# Mutating a minibinder against a PTS system fructose IIA component

The target is the PTS system fructose IIA component from Selenomonas.

Target sequence: MFAIIVGTHGRLAEELLSSVEMIFGEVQNTAAVTFLPGEGPADITAKYEAVLEKLDTSGGVLFLVDIFGGTPYNAACRIVINNEQYGIVTGVSMPMLVDMANTQALDEGTDIRALMEKAASVGQKGIRLFHASAVNS

Starting binder sequence: SYRERLTKEVKRLKKLIRSLHEKVMYIASSQKEHDRNIALQKKAVKKFIPLNRELKRVEREYRRRTGLGGRGRR

In silico complex, binder last:
């Protein structure tokens, strides 16, 4: 079972997990990490390290972060660079997180690079467009 | 066997959960149908988690017994 760490500016990570539980139910081996006003890179790094000690990381770790190049992303990069079984996907969303929770629970992730590709694909697939012109043909 | 019955039930639940996941995430439906599918998914996941954990325990025991039958280490 791979671990999931959601890292975001503010409390978005906490709210995303709460919302996922409304849809999926109990989420295992997963942690929310916040980057709050007044904190620096060392603070979120310490939070990441604390959750890594509590999670089962033997199946790898998938970081789902909010924005490319933000502090949650950069702090995760420093951890991921040291472990081939860890990966980062940016642009975390409800579809992405629900799908990764489902994949994790079903014990279907075996390769971190494949999990990263799946998360990215689902995140994109979960974006749909609707405009009135779709009905006016 | 118990292991085989447990394997079949876990497999059935995985299939059900995958199907419900697709409905919840990607299939347009009424609010009532959407809420029902969410409730069914949560129920299925709640049942699945302990059964899958038990299956892993039973599989480890089975591998230990079959591995020890070879006696390659002593």
């Amino acid at each position: 079972m791979f671990a999931i760490i959601v890292g975001t500016h503010g409390r978005l990570a906490e709210e995303l997990l709460s919302s996922v539980e409304m849809i999926f139910g109990e989420v295992q081996n997963t942690a929310a990490v916040t980057f709050l006003p007044g904190e620096g890179p060392a603070d979120i790094t310490a939070k990441y390290e604390a959750v890594l000690e509590k999670l089962d990381t033997s199946g790898g770790v998938l970081f789902l972060v909010d924005i490319f190049g933000g502090t949650p992303y950069n702090a995760a990069c420093r951890i991921v660079i040291n472990n081939e079984q860890y990966g980062i996907v940016t642009g975390v969303s409800m579809p992405m997180l629900v799908d990764m929770a489902n994949t994790q629970a079903l014990d279907e992730g075996t390769d971190i690079r494949a999990l990263m590709e799946k998360a990215a694909s689902v995140g994109q697939k979960g974006i749909r467009l609707f405009h009135a012109s779709a009905v006016n043909s | 066997s118990y292991r085989e019955r447990l394997t079949k039930e876990v497999k059935r639940l995985k299939k059900l959960i995958r199907s419900l996941h697709e409905k919840v995430m990607y299939i347009a439906s009424s609010q009532k149908e959407h809420d029902r599918n969410i409730a069914l998914q949560k129920k299925a996941v709640k049942k699945f988690i302990p059964l899958n954990r038990e299956l892993k325990r039973v599989e480890r025991e089975y591998r230990r017994r079959t591995g020890l039958g070879g006696r390659g280490r002593r």

All structures and effects on binding here are computed predictions, plausible but unmeasured.

## Contacts along the two binder helices

The first candidate carries His21→Val + Ile49→Leu. In the starting binder, our initial parent sequence, His21 on helix 1 touches target Val98, Asp99 and Asn102 and hydrogen-bonds to Asp99, while Ile49 on helix 2 meets target Gln28. If tested, this pair is expected to come out behind the parent. No reliable bound arrangement emerges. Valine cannot supply histidine's hydrogen bond, which may matter, but either mutation could be responsible.

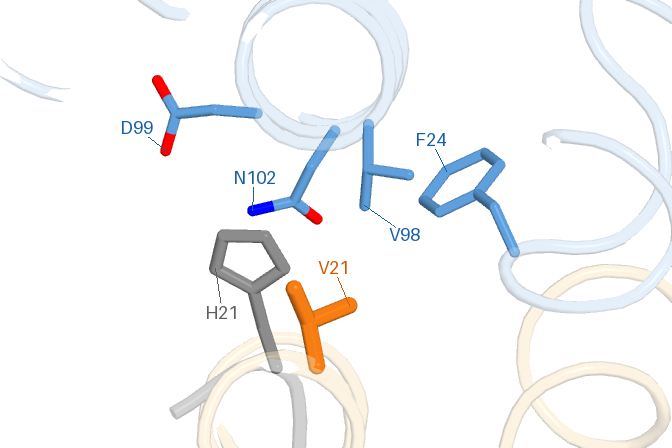
His21→Val is shown near target Phe24, Val98, Asp99 and Asn102, with the old side chain gray, the new one orange and target residues blue. Only one of the repeated predictions is pictured each time, with dashes for its possible hydrogen bonds; only those that persist from model to model count as bonds in the text.

Ile38→Leu + Phe48→Tyr changes residues resting on target Ile23 and Leu106, respectively. The prediction reads as probably neutral. Leu38 keeps the Ile23 contact, and Tyr48 keeps Leu106 while hydrogen-bonding to the backbone of target Ala105. An added hydrogen bond need not help, perhaps because its partners must give up bonds to water.

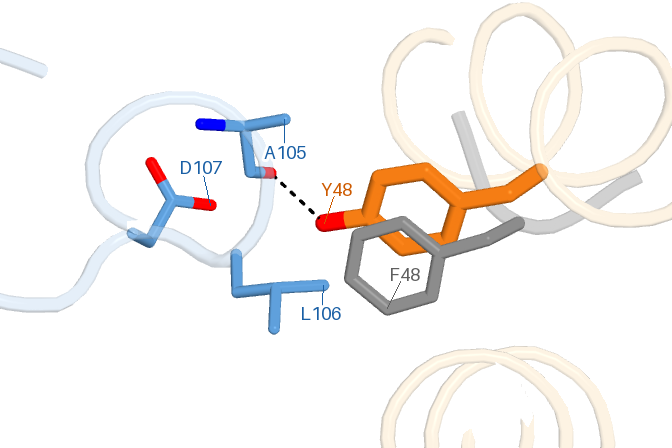
Phe48→Tyr is shown with target Ala105, Leu106 and Asp107.

Ile38→Phe + Lys56→Asn alters the same contact with target Ile23, along with a lysine salt-bridged to target Asp107. In our computational screen, the pair is predicted to weaken binding greatly. The binder cannot be placed with confidence. Crowding by the ring and loss of the charge pair are both plausible causes.

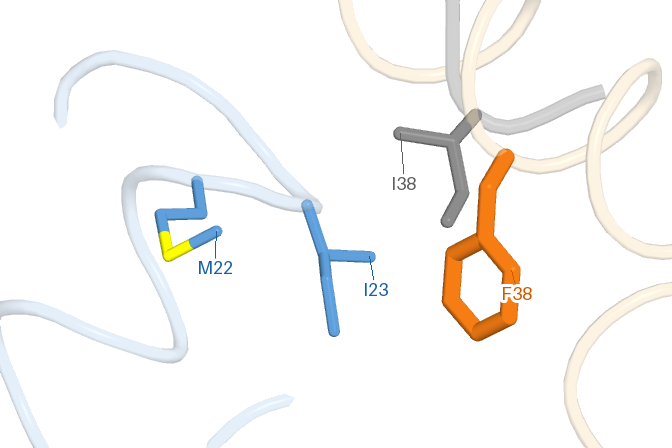
Ile38→Phe appears beside target Met22 and Ile23.

In Met25→Val + Ile49→Thr, the original methionine lies against target Pro95 and Val98, and the isoleucine against target Gln28. This candidate is expected to finish far behind the parent. Its position on the target is uncertain. Short, branched valine may not reach the nonpolar patch, although threonine could also contribute.

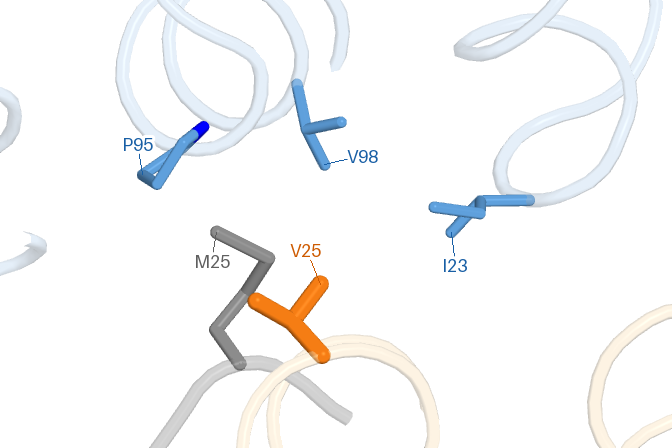
Met25→Val is drawn with target Ile23, Pro95 and Val98.

Phe48→Val alone replaces the ring that leans on target Leu106. The computed verdict is little or no change. Val48 only grazes target Ala105, suggesting that the ring contributes little.

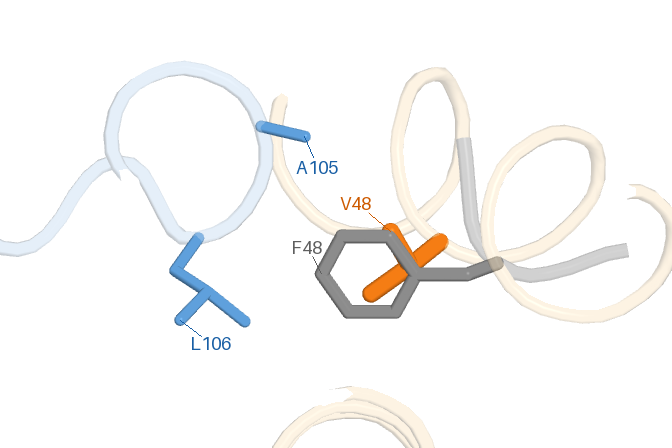
Phe48→Val appears with target Ala105 and Leu106.

## Around target Phe24, Asn102 and Leu106

The parent is still the starting sequence. Gln41→Trp replaces a helix 2 residue that hydrogen-bonds to the backbone of target Ile23. Binding is predicted to stay about the same. Trp41 contacts target Ile23, Phe24, Val98 and Asn102, hydrogen-bonding to the last. Meanwhile, binder His21 loses its Val98 contact and its bond to target Asp99, and binder Lys14 trades a bond to target Leu106 for a salt bridge with target Glu108. Gains and losses may cancel.

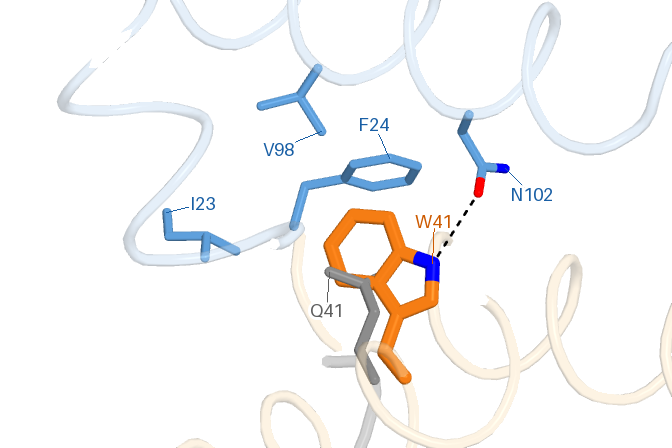
Gln41→Trp is shown among target Ile23, Phe24, Val98 and Asn102.

Next is Lys14→Leu + Lys42→Val. Lys14 touches target Leu106 and hydrogen-bonds to its backbone, while Lys42 lies along target Met22, Ile23 and Gly25. If tested, the pair is expected to trail the parent by a wide margin. No dependable complex is obtained. Lysine offers both a long nonpolar stem and a charged tip, and either site may need that combination.

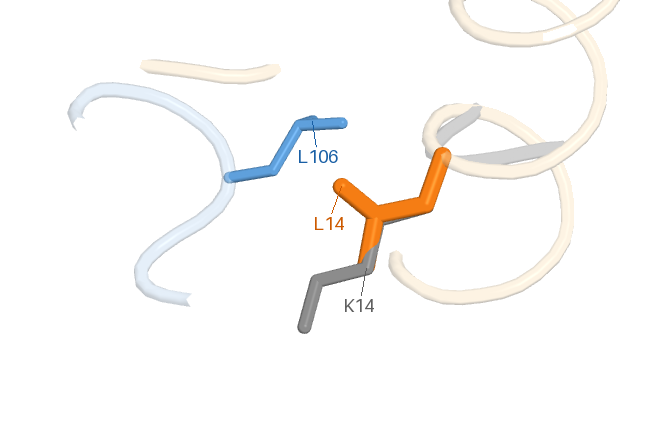
Lys14→Leu is overlaid on the parent's pose beside target Leu106.

Val45→Phe + Ile49→His changes the residues touching target Phe24 and Gln28, respectively. The prediction marks this as probably neutral. Phe45 reaches target Phe24, Ala105 and Leu106, and His49 meets Ala105. Binder Gln41 loses its hydrogen bond, while binder Lys42 exchanges target Met22 and Gly25 for Phe24. The extra bulk seems to redistribute contacts without a net gain.

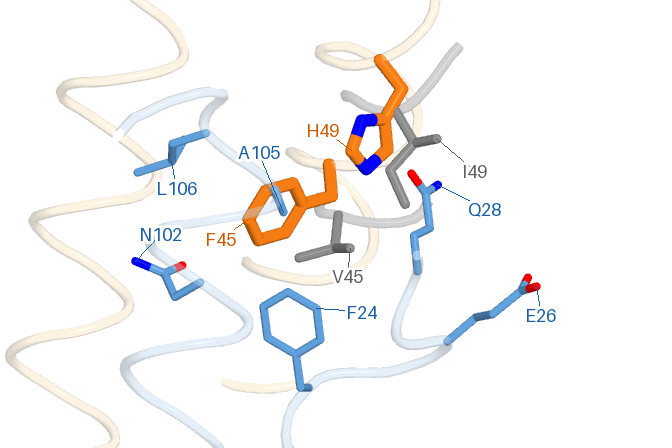
Val45→Phe + Ile49→His is drawn with target Phe24, Gln28, Ala105 and Leu106.

Gln41→Tyr returns to the glutamine bonded to the backbone of target Ile23. Our screen predicts much stronger binding, and this candidate becomes the parent sequence. Tyr41 rests against target Ile23 and Phe24 and hydrogen-bonds to target Asn102, while binder Lys42 also gains contact with Phe24. A ring tipped with a hydroxyl suits this mixed nonpolar and polar site. Tryptophan also bonds to Asn102, so tyrosine's advantage may be that it fits without disturbing binder Lys14 and His21.

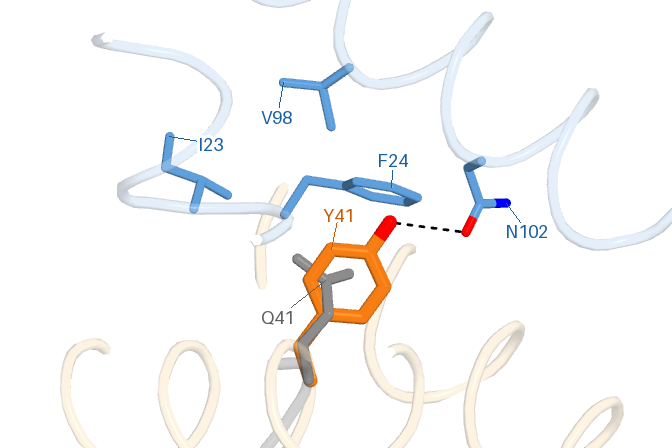
Gln41→Tyr is shown among target Ile23, Phe24, Val98 and Asn102.

## The target stretch from Val98 to Glu108

His21→Phe changes the histidine that touches target Val98, Asp99 and Asn102 and hydrogen-bonds to Asp99. It is expected to come out behind the new parent. Phe21 keeps all three neighbors but cannot form the bond. Binder Tyr41 and Lys42 lose target Ile23, and binder Val45 loses target Phe24, although binder Val24 gains Phe24 and Tyr41 settles against Asn102. The cost may come from this shuffling, or from placing a nonpolar ring beside polar groups.

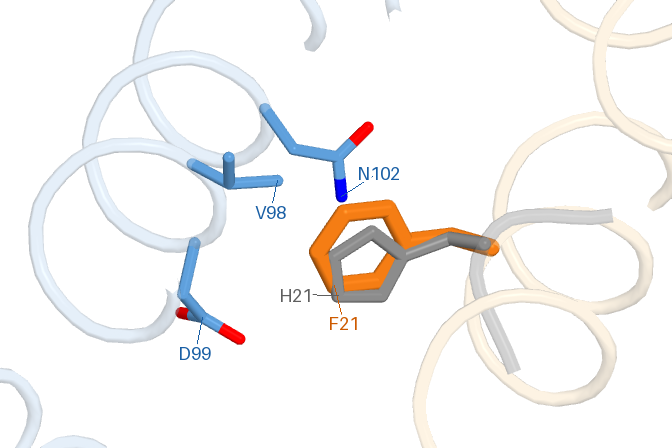
His21→Phe appears with target Val98, Asp99 and Asn102.

Arg18→Phe + Asn52→Lys replaces an arginine salt-bridged to target Glu108 and an asparagine hydrogen-bonded to target Asp107. The computed verdict is probably a much worse binder. Phe18 finds no lasting partner on the target, and Lys52 bonds to the backbone of target Ala105. Binder Lys14 gives up its bond to target Leu106 and pairs with Glu108. Removing arginine from beside this acidic loop is a plausible cause, but neither mutation is examined alone.

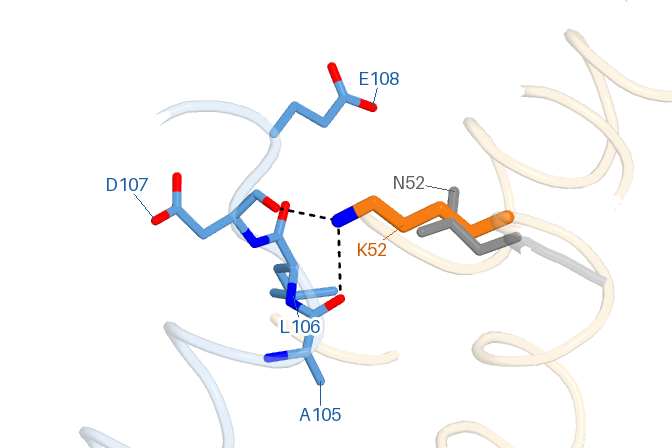
Asn52→Lys is drawn with target Ala105, Leu106, Asp107 and Glu108.

Phe48→Val + Ile49→Phe changes neighbors that touch target Leu106 and Gln28, respectively. In our screen, the pair is predicted to strengthen binding, and both mutations join Tyr41 in the parent sequence. Val48 meets target Ala105, while Phe49 spreads across target Met1, Phe24, Gln28, Gln104 and Ala105. Binder Arg18 gains contact with Leu106, and binder Asn52 bonds to the Ala105 backbone.

The broad reach of Phe49 is an attractive explanation, since Phe48→Val alone is neutral in the starting sequence, but the two may cooperate. Binder His21 loses its contact with target Val98 and its bond to target Asp99, so that bond appears dispensable here.

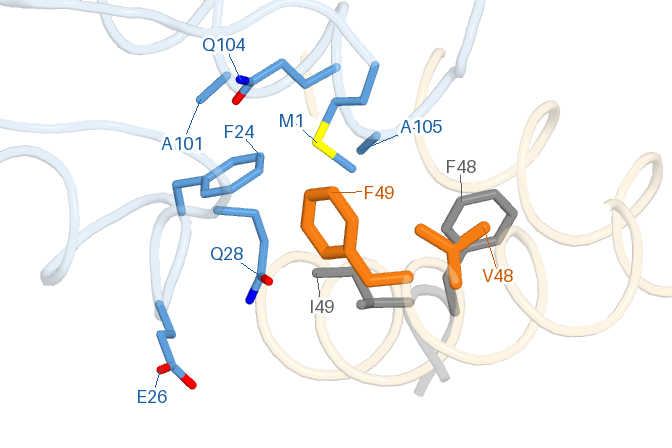
Phe48→Val + Ile49→Phe is shown with target Met1, Phe24, Gln28, Gln104 and Ala105.

## The periphery and the center of the interface

Val58→Ile enlarges a helix 2 residue that has no consistent contact with the target. If tested, it is expected to come out level with the parent. Ile58 makes no regular contact either, which probably explains the result.

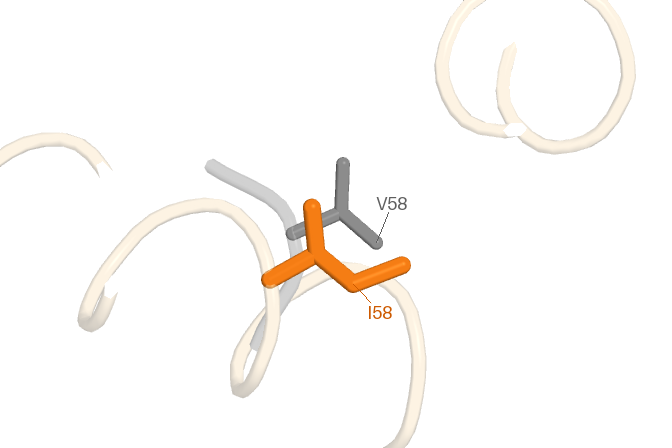
Val58→Ile is shown with no target residue close enough to draw.

Met25→Leu + Val45→Gln alters the methionine on target Pro95 and Val98 and the valine on target Phe24. The prediction points to a much worse binder. The bound arrangement is too uncertain to yield contacts. Leucine may fit less well than flexible methionine, or glutamine's amide may be poorly suited to a nonpolar surface.

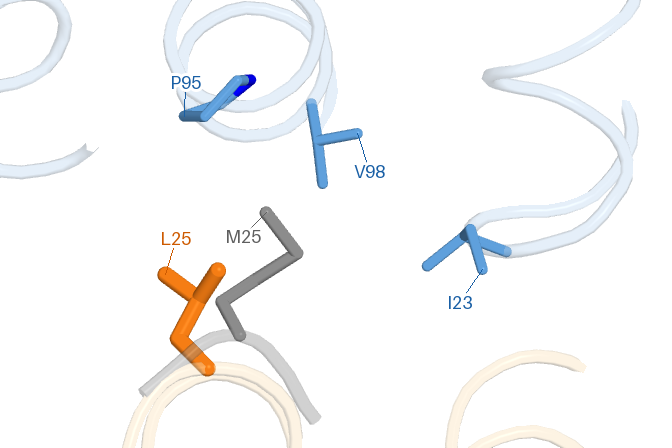
Met25→Leu is overlaid on the parent's pose near target Ile23, Pro95 and Val98.

Tyr26→Gln replaces a helix 1 ring lying against target Lys125. Our screen predicts far weaker binding. Gln26 has no steady hold on the target. Farther away, binder Phe49 loses target Gln104, and binder Asn52 switches its hydrogen bond from target Ala105 to Asp107. Aromatic rings stack well along lysine's hydrocarbon stem, and this one may help position the whole binder.

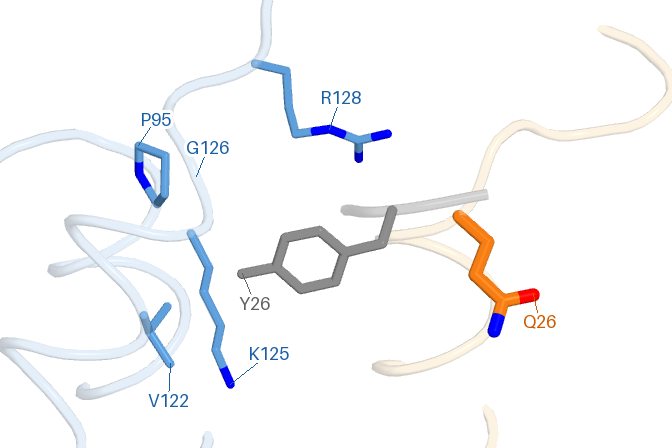
Tyr26→Gln appears with target Pro95, Val122, Lys125 and Arg128.

In Lys42→Leu + Val45→Phe, the original lysine touches target Ile23, Phe24 and Gly25, and the valine shares Phe24. The pair is expected to fall far behind the parent. No trustworthy placement emerges. Phe45 is tolerated in an earlier candidate, which casts suspicion on the loss of Lys42, but the ring might now crowd binder Tyr41 and Phe49.

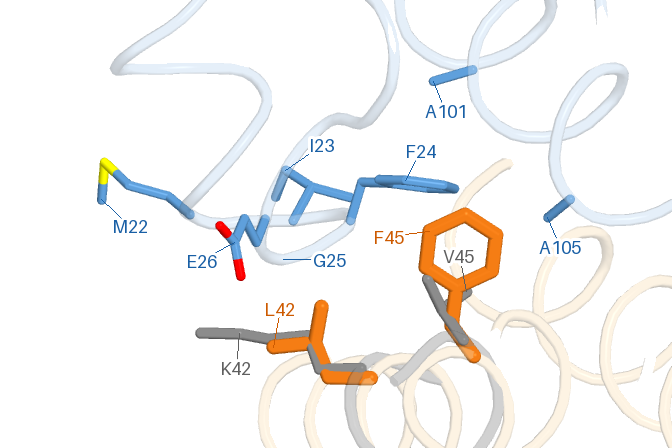
Lys42→Leu + Val45→Phe is overlaid on the parent's pose near target Ile23, Phe24, Gly25 and Ala105.

## The interface as a whole

The best design carries Gln41→Tyr + Phe48→Val + Ile49→Phe and is predicted to bind far better than the starting binder.

Final binder sequence: SYRERLTKEVKRLKKLIRSLHEKVMYIASSQKEHDRNIALYKKAVKKVFPLNRELKRVEREYRRRTGLGGRGRR

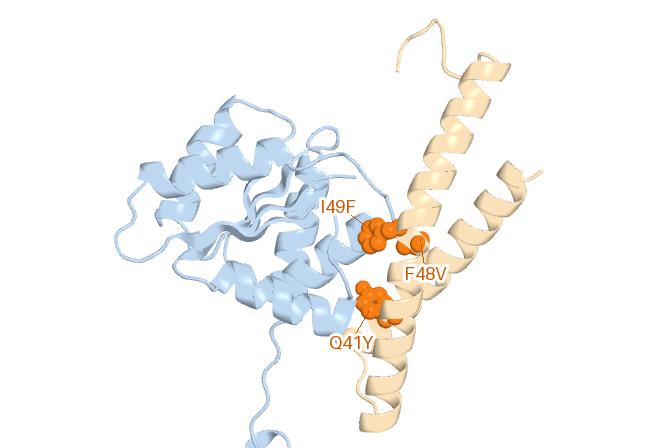
The final complex shows the target in pale blue and the binder in pale orange, with the mutated side chains as orange spheres.

The predictions favor a binder that surrounds target Phe24 with well-fitted side chains. Tyrosine at binder position 41 has the clearest support, combining ring packing with a hydrogen bond to target Asn102. Phenylalanine at 49, paired with valine at 48, extends that surface toward target Ala105. On helix 1, the predictions favor keeping Tyr26 against target Lys125 and the polar His21 beside target Asp99 and Asn102.

Evidence from paired mutations, which is less direct, favors retaining binder Met25, Lys42 and a nonpolar residue at 45, along with the positively charged Lys14, Arg18 and Lys56 facing the target's Leu106 to Glu108 stretch. Binder position 48 accepts several side chains, and 58 tolerates a conservative swap. The changes to avoid are stripping those charges, replacing nonpolar packing residues with glutamine, and adding bulk that gains contacts only by displacing others.